Redesigning a helical minibinder against a DUF3237 protein

The target was a DUF3237 domain-containing protein from Larsenimonas rhizosphaerae. Its binding site combined a hydrophobic patch on the strands with proline-rich loops and several charged side chains. All structures and outcomes described here came from computational prediction, and none was measured in an experiment.

Target sequence: MVDSYLSRARRAAFAVGLVFMTALGAAPAQALNIPSAPERPHLEALYEAVIHIGPTRSLGHGPNGERRVMPITGGTFKGERLEGEIKAGGGDRQLIRPNGTREQETSYEMKTVDGVTIKVRNETVVHDDLTGSAPYAMSYIHLSVPAGRYAWLNNYVVVGTLTPIPDEPRSMLLNAYRVMP

Starting binder sequence: SEEELEAEIEELEAELREIERELRSLARQWFISTNNEEKDRLVAQLESLAKEYKSLIRELDEAEERLEEAQAQ

The predicted pose of the binder on its target:
Amino acid sequence: MVDSYLSRARRAAFAVGLVFMTALGAAPAQALNIPSAPERPHLEALYEAVIHIGPTRSLGHGPNGERRVMPITGGTFKGERLEGEIKAGGGDRQLIRPNGTREQETSYEMKTVDGVTIKVRNETVVHDDLTGSAPYAMSYIHLSVPAGRYAWLNNYVVVGTLTPIPDEPRSMLLNAYRVMP
Amino acid sequence: SEEELEAEIEELEAELREIERELRSLARQWFISTNNEEKDRLVAQLESLAKEYKSLIRELDEAEERLEEAQAQ
Repeated sequence: MVDSYLSRARRAAFAVGLVFMTALGAAPAQALNIPSAPERPHLEALYEAVIHIGPTRSLGHGPNGERRVMPITGGTFKGERLEGEIKAGGGDRQLIRPNGTREQETSYEMKTVDGVTIKVRNETVVHDDLTGSAPYAMSYIHLSVPAGRYAWLNNYVVVGTLTPIPDEPRSMLLNAYRVMP
Repeated sequence: SEEELEAEIEELEAELREIERELRSLARQWFISTNNEEKDRLVAQLESLAKEYKSLIRELDEAEERLEEAQAQ
């Protein structure tokens, strides 16, 4: 139990006339040193989503490349601490850069089995990063969650991977992870 | 009959591995394609192959059930 982290210094001070202090309340003059790098962050699984998609439609070419849209028609998500359905009506807006790199901004709502709506906005970069391995397809995932049982989700950096599902070609798999220290 | 079922299962498993490779190859091509007409053709191919894949999975499940029944006697 810690009544005050400063209280241990106070016992001596009362005996001496209480001129101390600022040493505990002020940063030392050496505060400008560059700290050691923290440990490398790691990823902790958060949820898996199967996202149902409609056909991609071109919006034409602009100064930065071709723009496309792809509707989101539904889906499901499941993780250790949350699960539910993906609402139809969201969408995926894409920019195909001249070099073939695809930028995607995906917006949709997830609804938990107990009725909470989570708003999702993903920013995904896709390109053929080939040495014979899978394409590069990585997301920054923005979750917006109302107060209550799932509000802890608002407090993390969330990233993810996007992959096709070979035997479900009108669906995509998103794996979401919390970035942890 | 047990030997016949085991041979059937091996053949189905080999067919499934080939189709899985093809599905993964087509899905990758679809995923990275920047051509909408190509993507539409690839989706059609994927849907057709996925139906065959799922049909073979059902055949494998049935053959495995029959093998289990034969082994229980």

The 73-residue binder consisted of two helices joined by a short loop. On helix 1, F31 lay among target V126, P135, A137, L162, P164 and M172, while binder R28 formed a salt bridge with target D128. The binder's loop met target R68, and helix 2 ran along the target loop bearing D167, P169 and R170. Each trial was made from, and compared with, the best design up to that point, called the parent sequence.

In trial 1, W30R with K39Q was predicted to be advantageous. On helix 1, W30 had rested against target I53, P164 and M172, whereas arginine hydrogen-bonded to the backbone of target P169. On helix 2, K39 had held a positive charge near target R102, and the neutral glutamine instead hydrogen-bonded to target T56. Relief of repulsion and the new hydrogen bonds plausibly outweighed the lost packing, although the two substitutions could not be judged separately. Both were carried forward.

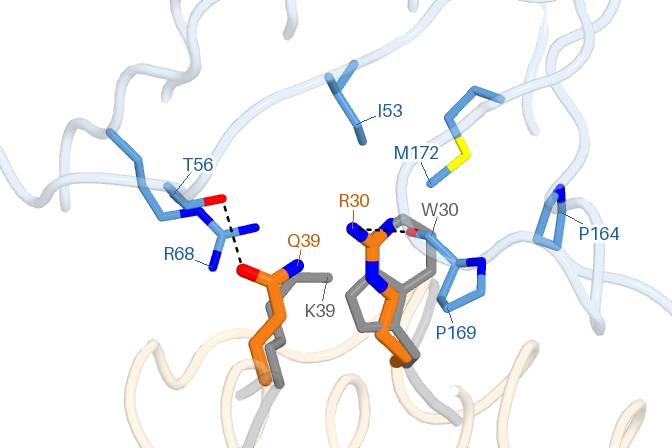
W30R and K39Q near target I53, T56, P164, P169 and M172, with old side chains in gray, new ones in orange and target residues in blue. These views use one predicted model apiece and draw its polar contacts as dashes; some don't hold up in repeat predictions, and the text doesn't count them.

Trial 2 combined L23I and R24Q on helix 1 and was predicted to be damaging. L23 had touched target P166 and D167, but isoleucine reached only P166. Q24 leaned more fully on that proline than arginine had, and binder F31 and V43 gained packing against target T163 and P169, respectively. These additions did not rescue the pair, perhaps because a beta-branched residue suits a helix less well than leucine. Neither substitution was kept.

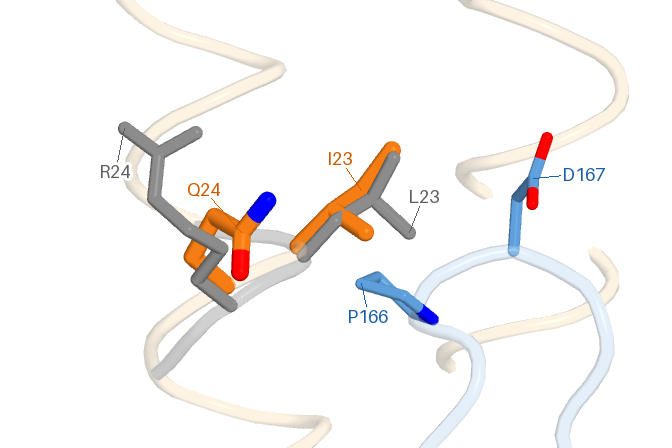
L23I and R24Q beside target P166 and D167.

F31Y, alone in trial 3, was predicted to be severely damaging. Tyrosine kept the backbone hydrogen bond to target R102 and most of the packing, and added a hydrogen bond to the backbone of target L162, but it lost target V126. The likely explanation was that this hydrophobic pocket accommodated a hydroxyl poorly, since the group needs extra room and must shed water to be buried. Phenylalanine stayed.

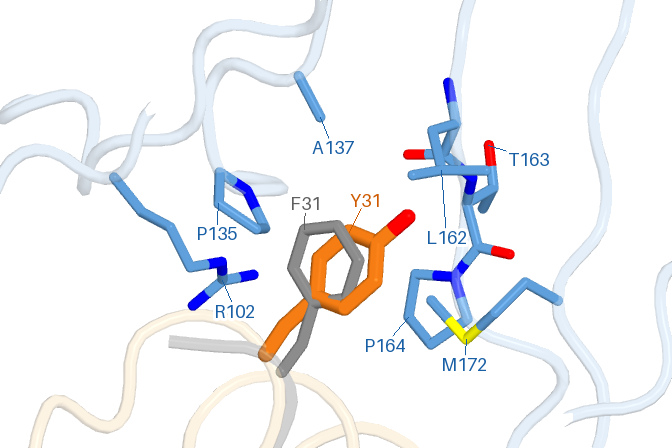
F31Y among target R102, P135, A137, L162, P164 and M172.

For trial 4, N36W and A50Y together were predicted to be highly damaging. At the start of helix 2, N36 had hydrogen-bonded to target R68, and farther along A50 had sat against target D167. The variant could not be placed reliably on the target and was dropped. Either large ring might have crowded the interface, but there were no dependable contacts to show it.

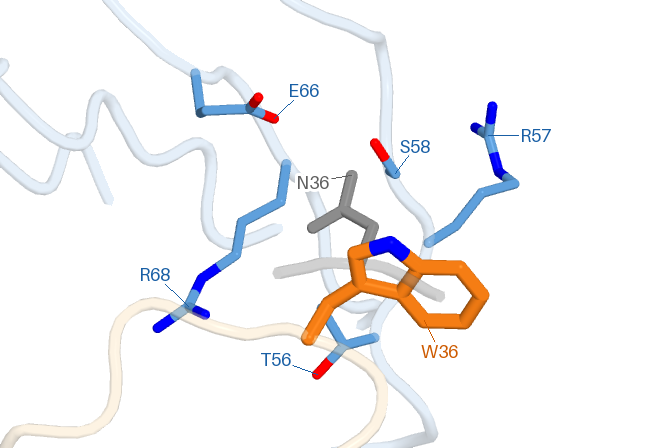
N36W with target T56, S58, E66 and R68.

Trial 5, I32V with K54M, was predicted to be damaging. On helix 1, valine preserved the contact with target P135 and also touched D128. On helix 2, K54 had only grazed target D167, and methionine found no lasting partner. Binder R28 and V43 even gained packing, so the contacts did not readily explain the result, though removing a positive charge near an aspartate may have mattered. The parent sequence was retained.

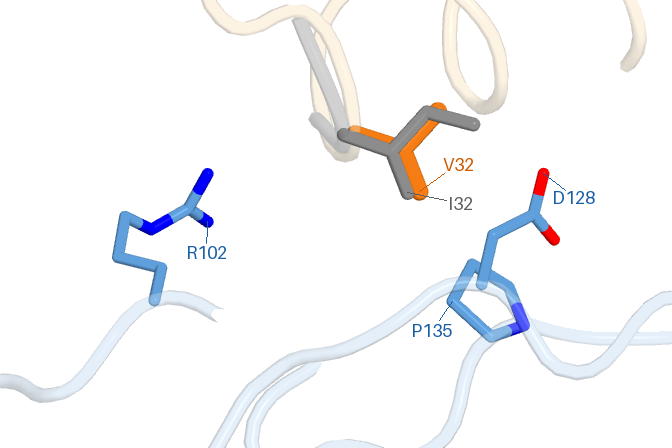
I32V near target R102, D128 and P135.

The pairing of L23N and N35Y in trial 6 was predicted to be strongly damaging. L23 had covered target P166 and D167, while N35 in the binder's loop had just brushed target R68. No trustworthy binding arrangement emerged, and the pair was discarded. Asparagine, being polar and a poor helix former, was a plausible culprit at position 23, but the tyrosine could also have contributed.

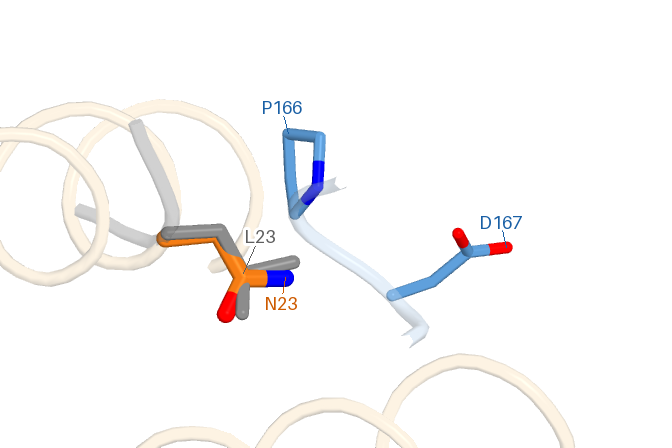
L23N next to target P166 and D167.

In trial 7, V43I was predicted to be tolerated, with essentially no change. Valine on helix 2 had scarcely reached target P169 and R170, whereas the longer isoleucine settled against both. That closer fit was apparently too little to matter by itself, and the parent sequence kept valine.

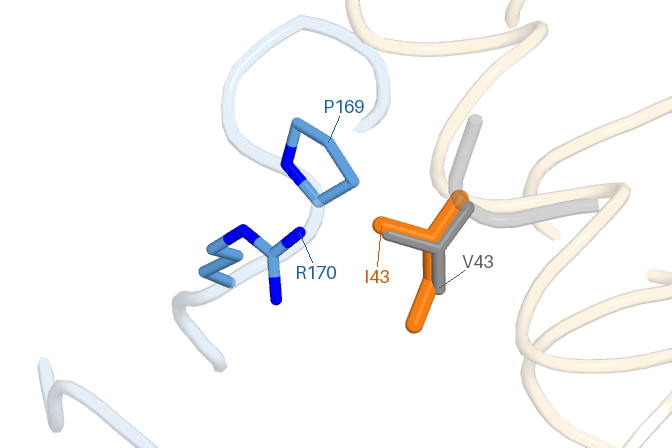
V43I facing target P169 and R170.

R28Y and I32R, in trial 8, were also predicted to be tolerated, bringing neither gain nor loss. Position 28 gave up its salt bridge to target D128, and its tyrosine lay against target A134, P135 and P164. Meanwhile binder R32 took over the salt bridge and maintained isoleucine's contact with target P135. This suggested that the positive charge could be supplied from either of two neighbouring helical turns. The pair was not adopted.

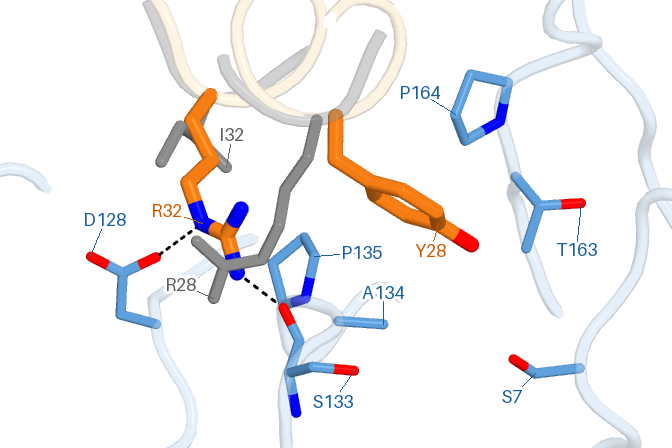
R28Y and I32R with target D128, A134, P135 and P164.

Trial 9 introduced I32Y and Q39Y, a combination predicted to be damaging. Y32 spread beyond target P135 onto V126, H127 and D128, but binder R28 and F31 both lost their hold on that proline. Y39 exchanged the hydrogen bond to target T56 for packing against T56 and M70. The rings may thus have made new contacts at the expense of better ones, and both were rejected.

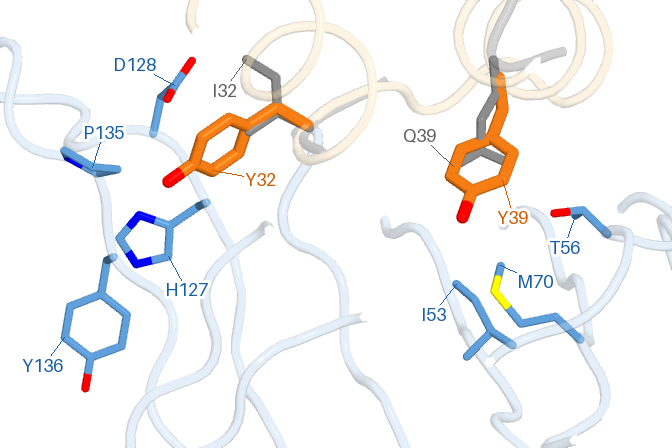
I32Y and Q39Y among target T56, M70, H127, D128 and P135.

In trial 10, I32N with E47Y was predicted to be severely damaging. I32 had contacted target P135, while E47 on helix 2 had lain against target P169 and formed a salt bridge with R170. The variant had no reliable bound position and was set aside. Losing either the hydrophobic side chain or the negative charge could have been responsible.

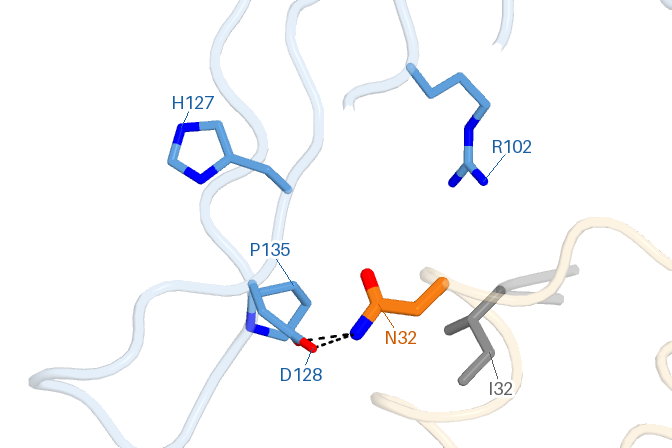
I32N near target R102, H127, D128 and P135.

E47R by itself, in trial 11, was predicted to be highly damaging. It replaced the acidic partner of target R170 with a like charge, and the binder could no longer be positioned with confidence. This single substitution pointed to the salt bridge as an important anchor, a reading consistent with trial 10. Glutamate was retained.

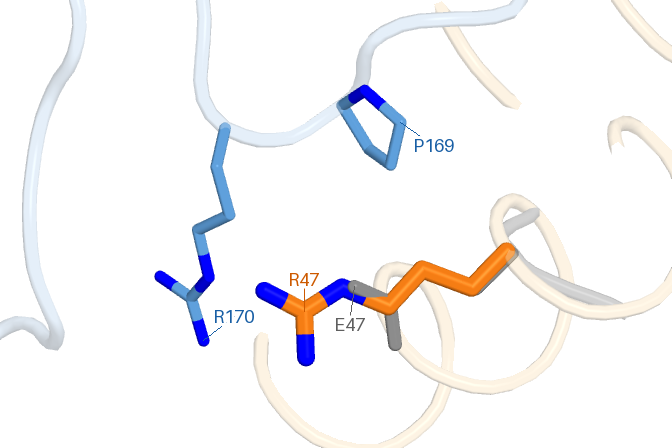
E47R beside target P169 and R170.

Trial 12 joined I32Q to V43A and was predicted to be strongly damaging. In the parent sequence, I32 had met target P135 and V43 had lightly touched target P169 and R170. With no credible complex to inspect, the cause remained uncertain, though reduced hydrophobic surface on both helices was a reasonable guess. Neither substitution went forward.

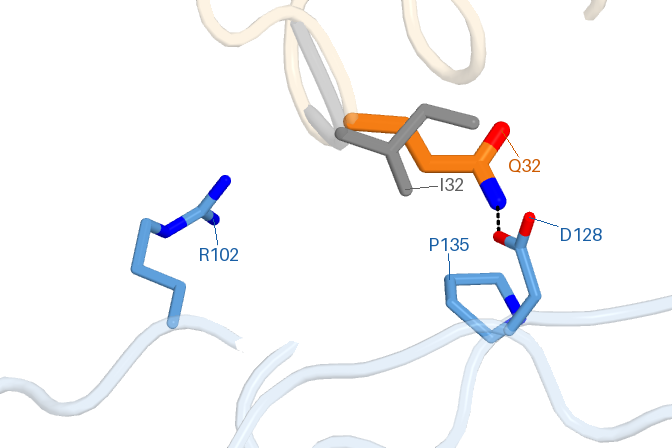
I32Q with target R102, D128 and P135.

V43I with Y53K, in trial 13, was predicted to be advantageous. Isoleucine again fitted against target P169 and R170. Farther along helix 2, Y53 had made only glancing contact with target D167, whereas lysine lay alongside it and formed a salt bridge. Binder R30 also gained packing against target M172. Because V43I alone had been neutral, the benefit probably came from the new charge pair, on its own or together with isoleucine. Both substitutions entered the parent sequence.

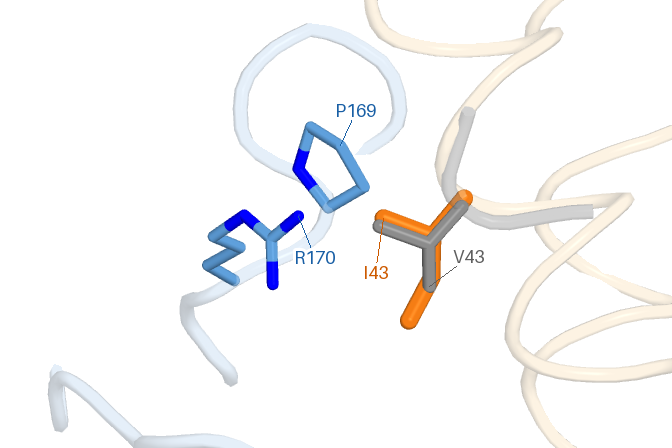
V43I alongside target P169 and R170.

In trial 14, N36L was predicted to be advantageous. Asparagine had touched target T56 and hydrogen-bonded to R68, whereas leucine nestled against target T56, S58 and R68. In the binder's loop, the backbone hydrogen bond to target R68 passed from S33 to T34, which also gained contact with target G100, while binder Q39 lost its bond to target T56. Even polar residues offer carbon surfaces, and covering these seemed to be worth more here than the hydrogen bonds given up. Leucine was carried forward.

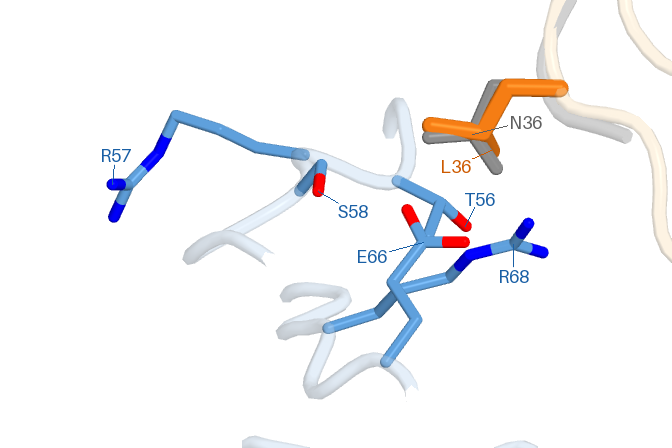
N36L among target T56, R57, S58, E66 and R68.

Trial 15, E20Q with K51A, was predicted to be tolerated, leaving the design about level. Neither position 20 on helix 1 nor position 51 on helix 2 engaged the target consistently before or after, which probably explained the indifference. The parent sequence stood.

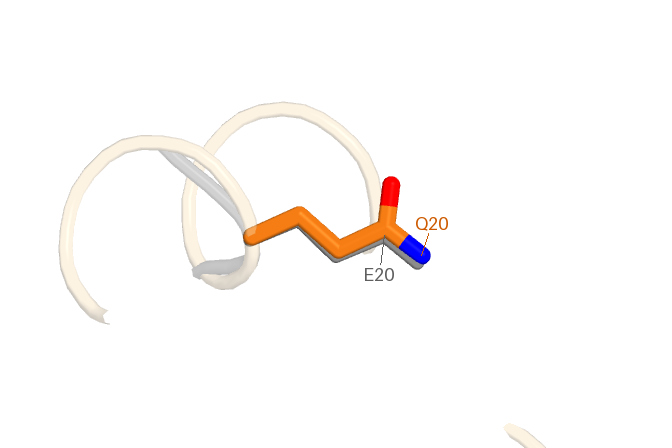
E20Q, with no target residue close enough to be drawn.

E15Q and E18A, in trial 16, were predicted to be tolerated, with no appreciable effect. Both removed negative charges from helix 1 at positions where neither old nor new side chains made persistent contact with the target. They were not kept.

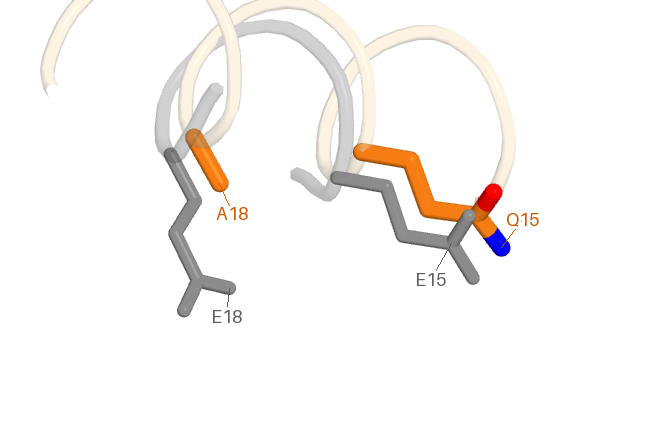
E15Q and E18A, with no target residue near enough to appear.

The best design overall was the product of trial 14, carrying W30R, N36L, K39Q, V43I and Y53K. It was predicted to be far better than the starting binder, and its interface was modelled with confidence.

Final binder sequence: SEEELEAEIEELEAELREIERELRSLARQRFISTNLEEQDRLIAQLESLAKEKKSLIRELDEAEERLEEAQAQ

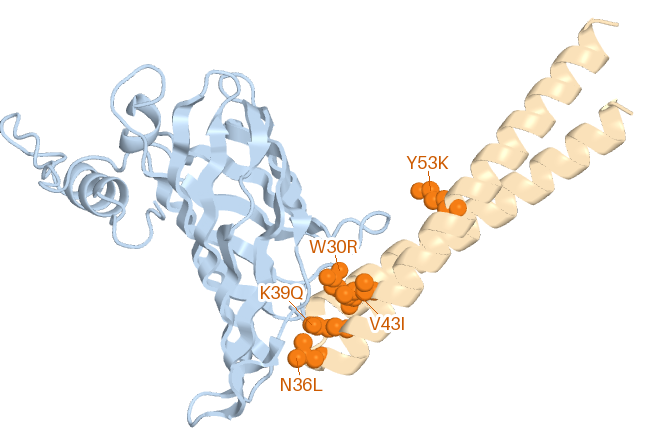
The whole final complex, with the target in pale blue, the binder in pale orange and side chains that differ from the start as orange spheres.

The predictions favored a hydrophobic centre flanked by complementary charges. On helix 1, that meant phenylalanine at 31 in the target's pocket, L23 and a small A27 against target P166, and I32 against target P135. Target D128 was paired with an arginine at binder position 28, or about equally well at 32 when 28 was tyrosine. On helix 2, the preferred residues were leucine at 36 over target T56, S58 and R68, glutamate at 47 opposite target R170, and lysine at 53 opposite target D167, with aliphatic I43 and L46 against target P169. Binder R30 and a neutral Q39 were favored as a pair.

The clearest things to avoid, by prediction, were a hydroxyl on the ring at binder position 31 and a positive charge at 47. Paired substitutions also cast doubt on replacing leucine at 23, on amides at 32, on alanine at 43 and on large aromatics at 36, 39 or 50. Additional contacts did not reliably help, and neutralizing charges away from the interface made little predicted difference.